The target was a DUF6869 domain-containing protein from Maritimibacter: MTAIDRHFIADALGVTDDSLPEGDLPLDRFGARYLDFLRATYETEAFDAHPDYWTDLLLEALIQRKPGLAFDAICAVLAACDDPEDLEIVAAGPLQELMDSHGTDLLTEIDGRANRAPRFRLALSMLWAEGGGPAMLKARIRAVAAEPEAVDNDDLPPAVGLT

The starting binder was a nanobody of 121 residues: QVQLQESGGGLVQAGGSLRLSCAASGRLFRIYRIGWFRQAPGTEREFVAAITWRTGGTYYADSVKGRFTISIDKAKNTVYLQMNSLKPEDTAVYYCAAFLGANPYSDRTYWGQGTQVTVSS

Modelled complex:
Amino acid sequence: MTAIDRHFIADALGVTDDSLPEGDLPLDRFGARYLDFLRATYETEAFDAHPDYWTDLLLEALIQRKPGLAFDAICAVLAACDDPEDLEIVAAGPLQELMDSHGTDLLTEIDGRANRAPRFRLALSMLWAEGGGPAMLKARIRAVAAEPEAVDNDDLPPAVGLT
Amino acid sequence: QVQLQESGGGLVQAGGSLRLSCAASGRLFRIYRIGWFRQAPGTEREFVAAITWRTGGTYYADSVKGRFTISIDKAKNTVYLQMNSLKPEDTAVYYCAAFLGANPYSDRTYWGQGTQVTVSS
């Protein structure tokens, strides 16, 4: 299981290694915690008062400095989703941010994940077509995303292939 | 619920400038985009510009790139559209919208009432 290096976490959060629990942070644990944070805060201004605000700071640092690991972390968030609303907020938020800033560097990862993960294909379909990045990236995403008609019920595709 | 109030529309000569404001009230949607659409008589509503609340990332329709600038003042919960080098073709009712996901016409989209911009030749 992929994990976030403890030293990277300490650096990203501006704390010492000794102030953190022992060991690296597994991506599935991170993903569940971040989703809870996002659900609680996406409609509020008080997001920085939430006790799990550190997950947002950490994901931002991953997107900036370790985009390959950020891709895997966001897939772990997608795997934790329970319903289409969860998927929409993850797609509109961190997935869109990663694609806008690093999508051209992640084409192999996008293709591979889309090939094996129906939930990932659905998440890609929820990205905004006018989003950032070159036209080639947008065309590539559109080519592998789920068809619009596939989003017609309250159930998500299985999480298979995401992690 | 988000409520949106546009202001700043009016009549301006071609080549002139105008600044639209969209004040949001109620809950702020951190991951939502806030932006502008416009509709001229006999046409469909078209995208103009948007900004992502969280990141400040901006998006523009090709027809307005280089002429229009969108910005956000988070302290005032207000989005601005600075429109420069205006053309008669920019004449329309401009709508502020707050939207999530790929479809701005979904039930989750909040629309303002619109403000008229008229560009005379």

The site was largely helical and rich in acidic residues, including the target's Asp56, Glu85, Glu88, Glu97 and Asp100. Small residues, Ala92 and Gly93, lay among them, with one loop around Tyr42 and another around Trp128. The nanobody's three binding loops, CDR1, CDR2 and CDR3, all reached this surface. Numbering runs sequentially along each chain and follows no antibody scheme.

All structures and binding outcomes here were computational estimates, and none was measured. Each trial was compared with the parent sequence, the best design up to that point.

The first trial combined Tyr59Arg in CDR2 with Ala102Val in CDR3, and the predicted effect was negative. Tyr59 had hydrogen-bonded to the target's Asp100 and rested against its Trp128 loop. Arginine formed a salt bridge with Asp100 and bonded to that loop's backbone, while Val102 added contact with the target's Ala92. These apparent gains did not explain the decline.

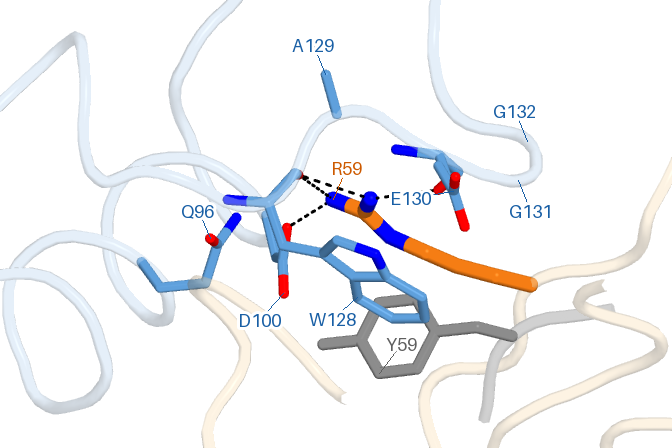
Tyr59Arg near the target's Asp100, Trp128 and Glu130, with the old side chain gray, the new one orange and target residues blue. Throughout, dashed lines are the polar contacts of just the one model drawn; the text follows the consensus of the predictions, so the two can differ.

Arg33Pro, Ala102Leu and Thr109Asp came next and were predicted to impair binding severely. Arg33, in CDR1, had lain against the target's Trp128 and Ala102 against Met126, while Thr109 had no consistent partner. The variant could not be placed reliably. Proline restricts the backbone and offers little surface to an aromatic ring, which may have contributed.

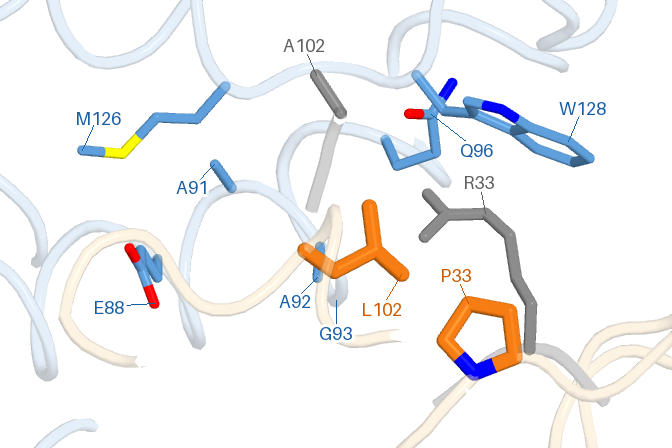
Ala102Leu and Arg33Pro laid onto the earlier pose, near the target's Ala92, Met126 and Trp128.

With Leu28Ile in CDR1 and Phe99Met in CDR3, the nanobody was predicted to bind more weakly. Leu28 had only grazed the target's Tyr42 loop, whereas Phe99 had met Trp128. The new placement was uncertain, so the loss of that aromatic pairing remained only a possible cause.

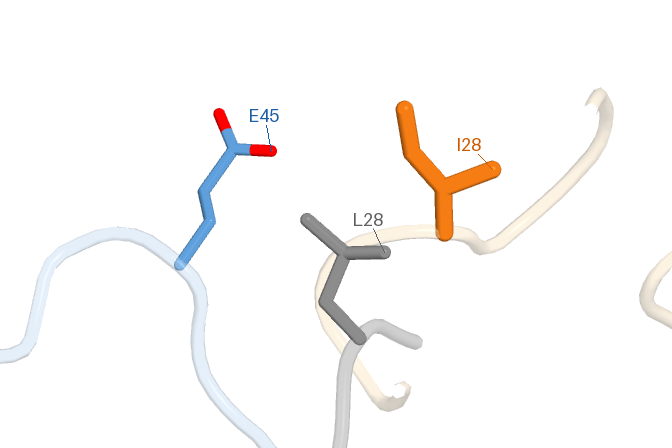
Leu28Ile beside the target's Glu45.

Arg33Tyr together with Ala50Tyr in CDR2 was inferior by the score. Both original residues had faced the target's Trp128, the alanine only lightly. Two bulky rings may have crowded that space, but no dependable model of the complex emerged.

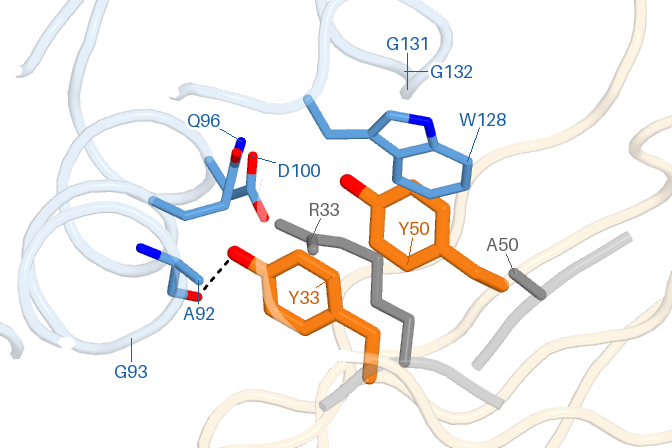
Arg33Tyr and Ala50Tyr near the target's Gln96, Asp100 and Trp128.

The fifth trial brought together Leu28Asn, Tyr59Ser and, in CDR3, Asn103Tyr, and the predicted effect was strongly positive. Where leucine had brushed the target, Asn28 hydrogen-bonded to the backbone of Thr41 and Thr44, and its own backbone paired with that of Glu43. An amide can satisfy exposed peptide groups as a hydrocarbon cannot. Ser59 gave up the bond to the target's Asp100 but bonded to Trp128 and the Glu130 backbone. Tyr103 made only faint contact. Asn28 offered the clearest explanation, although it was not tested alone, and all three substitutions entered the parent sequence.

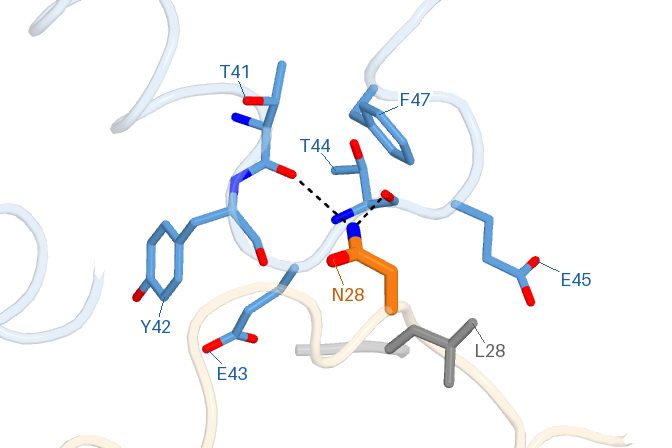
Leu28Asn beside the target's Thr41, Glu43 and Thr44.

Ile31Thr in CDR1, paired with Leu100Lys in CDR3, was predicted to weaken binding greatly. Ile31 had nestled among the target's Tyr42, Ile89, Ala92 and Gly93, and Leu100 had covered Glu88 and Ala92. The variant found no reliable position, perhaps because both substitutions brought polar groups to a mostly nonpolar patch.

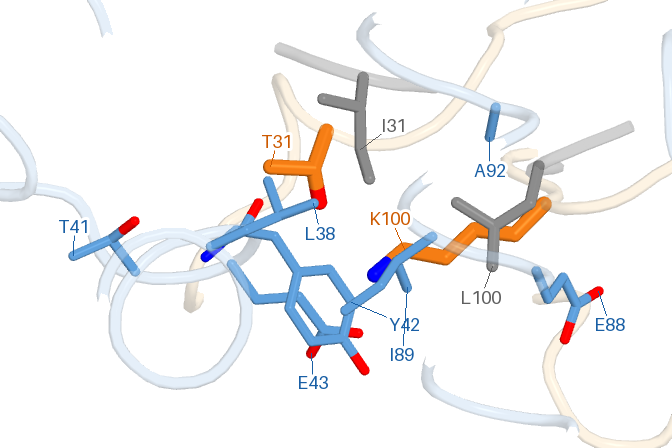
Ile31Thr and Leu100Lys laid onto the earlier pose, near the target's Tyr42, Glu88, Ile89 and Ala92.

A variant carrying Ile31His, Arg33Lys and the CDR2 substitution Thr55Ser was far inferior by the score. His31 touched the target's Leu38 and Gly93 but left Tyr42, Ile89 and Ala92. Lys33 stayed against Trp128 without arginine's hydrogen bond to the Ala92 backbone, and position 55 remained marginal. The binder's Asn28 also lost its bonds to Glu43 and Thr44, suggesting a wider disturbance of CDR1.

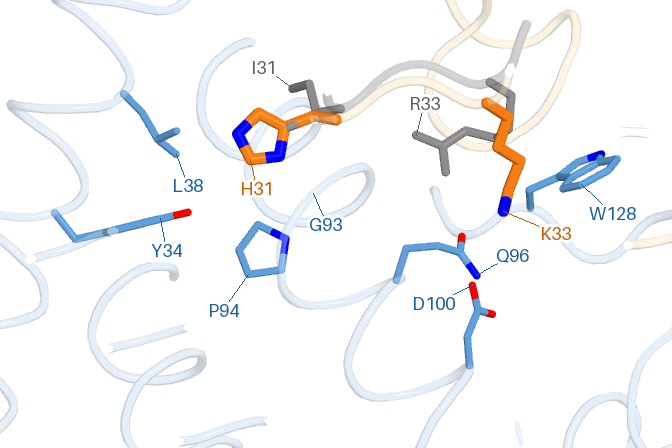
Ile31His and Arg33Lys near the target's Leu38, Gly93 and Trp128.

The eighth trial used just Ile31His and Arg33Lys, and the predicted effect was strongly negative. Ser55 was therefore not needed for the preceding loss. His31 kept the target's Ile89 and Gly93, but neither it nor the binder's Tyr32 held on to Tyr42. A flat, polar ring probably fitted here less well than branched isoleucine, though Lys33 also lacked the bond to Ala92.

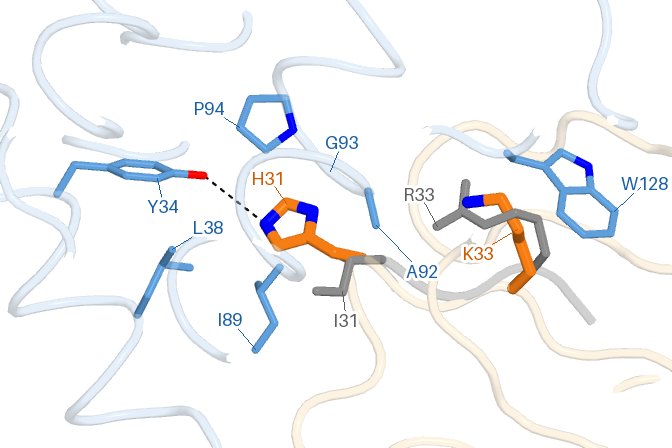
Ile31His and Arg33Lys near the target's Ile89, Ala92, Gly93 and Trp128.

Arg33Pro with Leu100Arg was predicted to bind much more weakly. Arg100 formed a salt bridge with the target's Glu88 but gave up leucine's contact with Ala92, and proline could not bond to that alanine's backbone. The nanobody shifted, breaking Asn28's bonds to the target's Glu43 and Thr44 and Arg30's salt bridge with Asp56. The new charge pair apparently could not compensate.

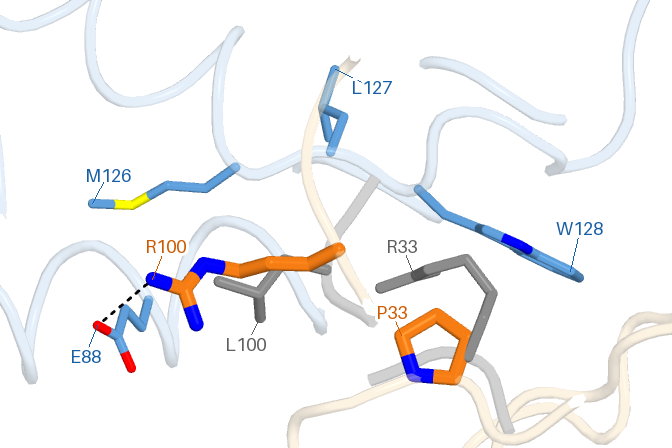
Leu100Arg and Arg33Pro near the target's Glu88 and Trp128, with the old binder laid onto the new pose.

Ile31His and Arg33Lys returned alongside Thr52His in CDR2, and the trio was predicted to impair binding, though less than the pair alone. Contact with the target's Tyr42 again suffered. However, while Thr52 had lacked a steady partner, His52 reached Gln96 and Trp128 and bonded to the Ala92 backbone. It plausibly softened the loss by replacing the bond that Arg33 had supplied.

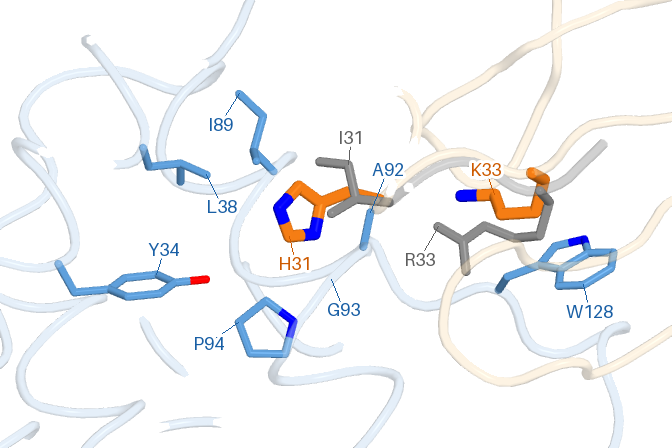
Ile31His and Arg33Lys near the target's Tyr34, Ile89, Ala92 and Trp128.

For Tyr32His in CDR1 with Thr58Tyr in CDR2, the predicted effect was large and negative. Tyr32 had leaned on the target's Tyr42 and hydrogen-bonded to Glu43, while Thr58 had no stable contact. The shorter histidine may have fallen short of those partners, but the model was too uncertain to tell.

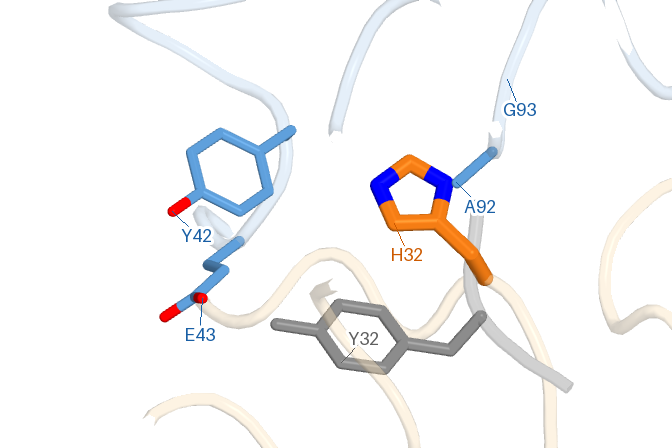
Tyr32His laid onto the earlier pose, near the target's Tyr42 and Glu43.

The twelfth trial joined Thr52His to Gly57Ser, both in CDR2, and was predicted to improve binding. Neither original residue had engaged the target consistently. His52 now bonded to the target's Ala92 backbone, and Ser57 settled against Asp100. The binder's Arg33 gained a salt bridge with that aspartate, and its Tyr60 paired with the Gly131 backbone. These gains seemed to outweigh the loss of Asn28's contact with Glu43 and Ile31's with Ala92, and both substitutions joined the parent sequence.

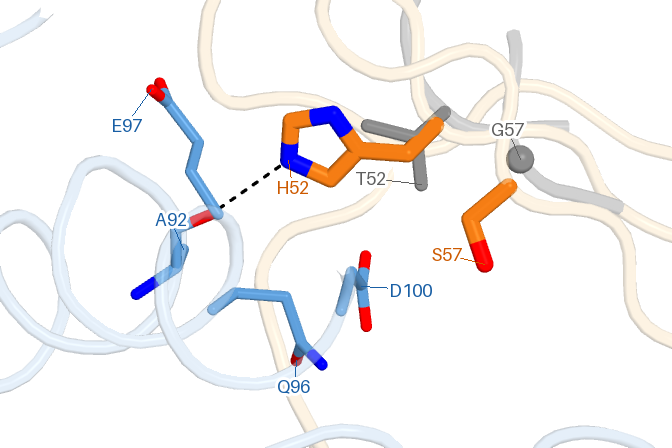
Thr52His and Gly57Ser near the target's Ala92, Gln96 and Asp100.

Arg33Pro combined with Tyr103Val scored far below the parent sequence. Proline lost both the target's Asp100 and Trp128. Tyr103 had by now come to rest on Glu88 and Met126, which the smaller valine did not reach. The nanobody moved and Asn28's hydrogen bonds were rearranged, so either substitution could have been responsible.

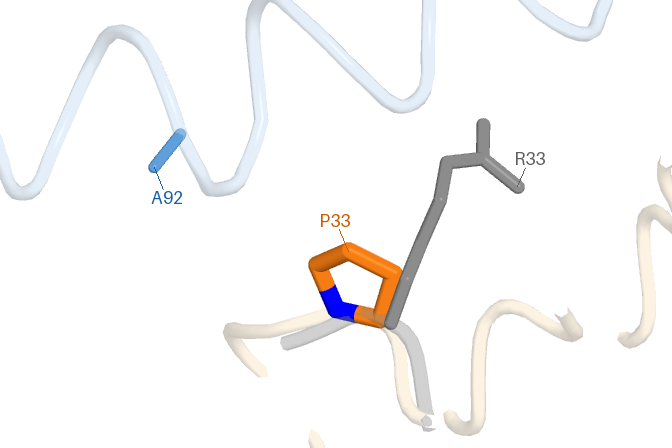
Arg33Pro near the target's Ala92, with the old binder laid onto the new pose.

Asn28Leu and Ile31Gly together were predicted to impair binding sharply. Leucine could not reproduce the side-chain bonds to the target's Thr41 and Thr44 backbone, and glycine left nothing to fill the space beside Tyr42 and Ile89. The binder slid, making some new contacts but losing Arg54's salt bridge with the target's Glu97. CDR1 had seemingly lost both its polar and its nonpolar anchor.

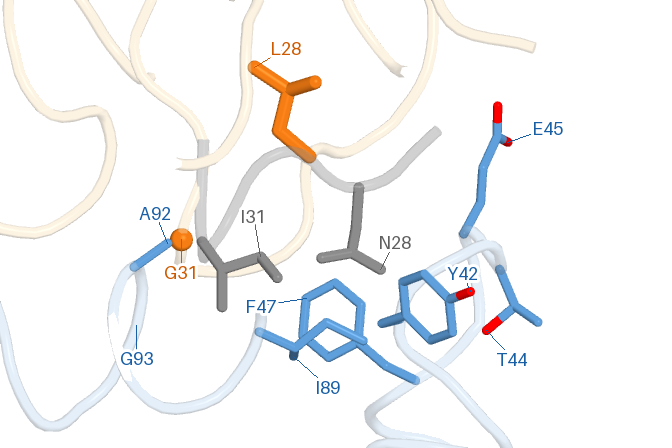
Asn28Leu and Ile31Gly near the target's Tyr42, Thr44, Phe47 and Ile89.

Arg27Lys, Ile31Gln and Arg33Leu, all in CDR1, gave a variant predicted to bind far more weakly. Lys27 kept contact with the target's Glu43, and Leu33 kept Trp128 but could form no salt bridge with Asp100. Gln31 only skimmed the patch isoleucine had filled, and the binder's Asn28 lost its bonds to Thr41 and Thr44. A loose fit at position 31 may have unsettled the loop.

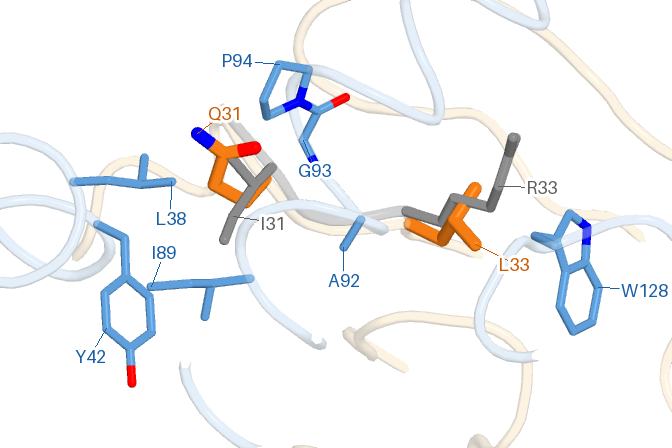
Ile31Gln and Arg33Leu near the target's Tyr42, Ile89, Gly93 and Trp128.

The sixteenth trial paired Arg33Lys with Thr55Ser and was superior by the score. Lys33 stayed against the target's Trp128 but gave up the Asp100 salt bridge. Ser55 kept threonine's hydrogen bond to Asp100 and fitted more closely against it. The binder's Ala50 and Ser59 closed on Trp128 as its framework Phe47 withdrew, so repacking may explain the gain. Both substitutions were kept. Their success suggested that His31 had driven the earlier losses involving Lys33, although the parent sequence had since changed.

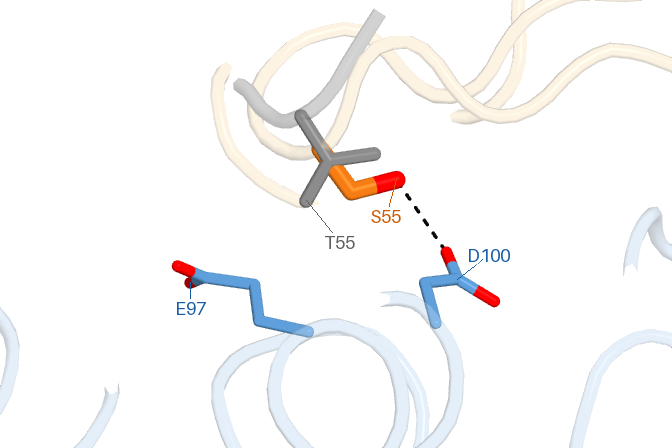
Thr55Ser beside the target's Glu97 and Asp100.

This variant was the best overall, with a confidently modelled interface and much tighter predicted binding than the start. It carried Leu28Asn, Arg33Lys, Thr52His, Thr55Ser, Gly57Ser, Tyr59Ser and Asn103Tyr.

Its sequence was: QVQLQESGGGLVQAGGSLRLSCAASGRNFRIYKIGWFRQAPGTEREFVAAIHWRSGSTSYADSVKGRFTISIDKAKNTVYLQMNSLKPEDTAVYYCAAFLGAYPYSDRTYWGQGTQVTVSS

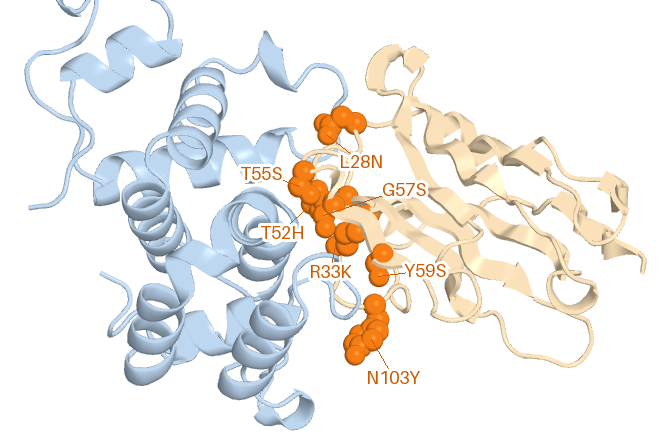
The final complex, with the target pale blue, the binder pale orange and side chains that differ from the start shown as orange spheres.

For this target, the predictions favored a CDR1 with asparagine at position 28, bonding to the backbone of the target's Thr41 to Thr44, and isoleucine at 31, against Tyr42, Ile89 and Gly93. In CDR2 they favored histidine at 52 to reach the target's Ala92 backbone, and small polar serines at 55, 57 and 59 along Asp100 and the Trp128 loop. The binder's Phe99 and a long basic side chain at 33 lay against Trp128, with Leu100 on Ala92. Its arginines at 27, 30, 54 and 108 paired with the surrounding acidic residues.

The predictions disfavored variants with polar residues or glycine at binder position 31, histidine at 32, proline at 33, paired tyrosines at 33 and 50, or a positive charge at 100. Because substitutions came in groups, these preferences were inferences. Overall, the models favored snug nonpolar contacts and hydrogen bonds to the target's backbone, while an extra salt bridge was no guarantee of improvement, even on this acidic surface.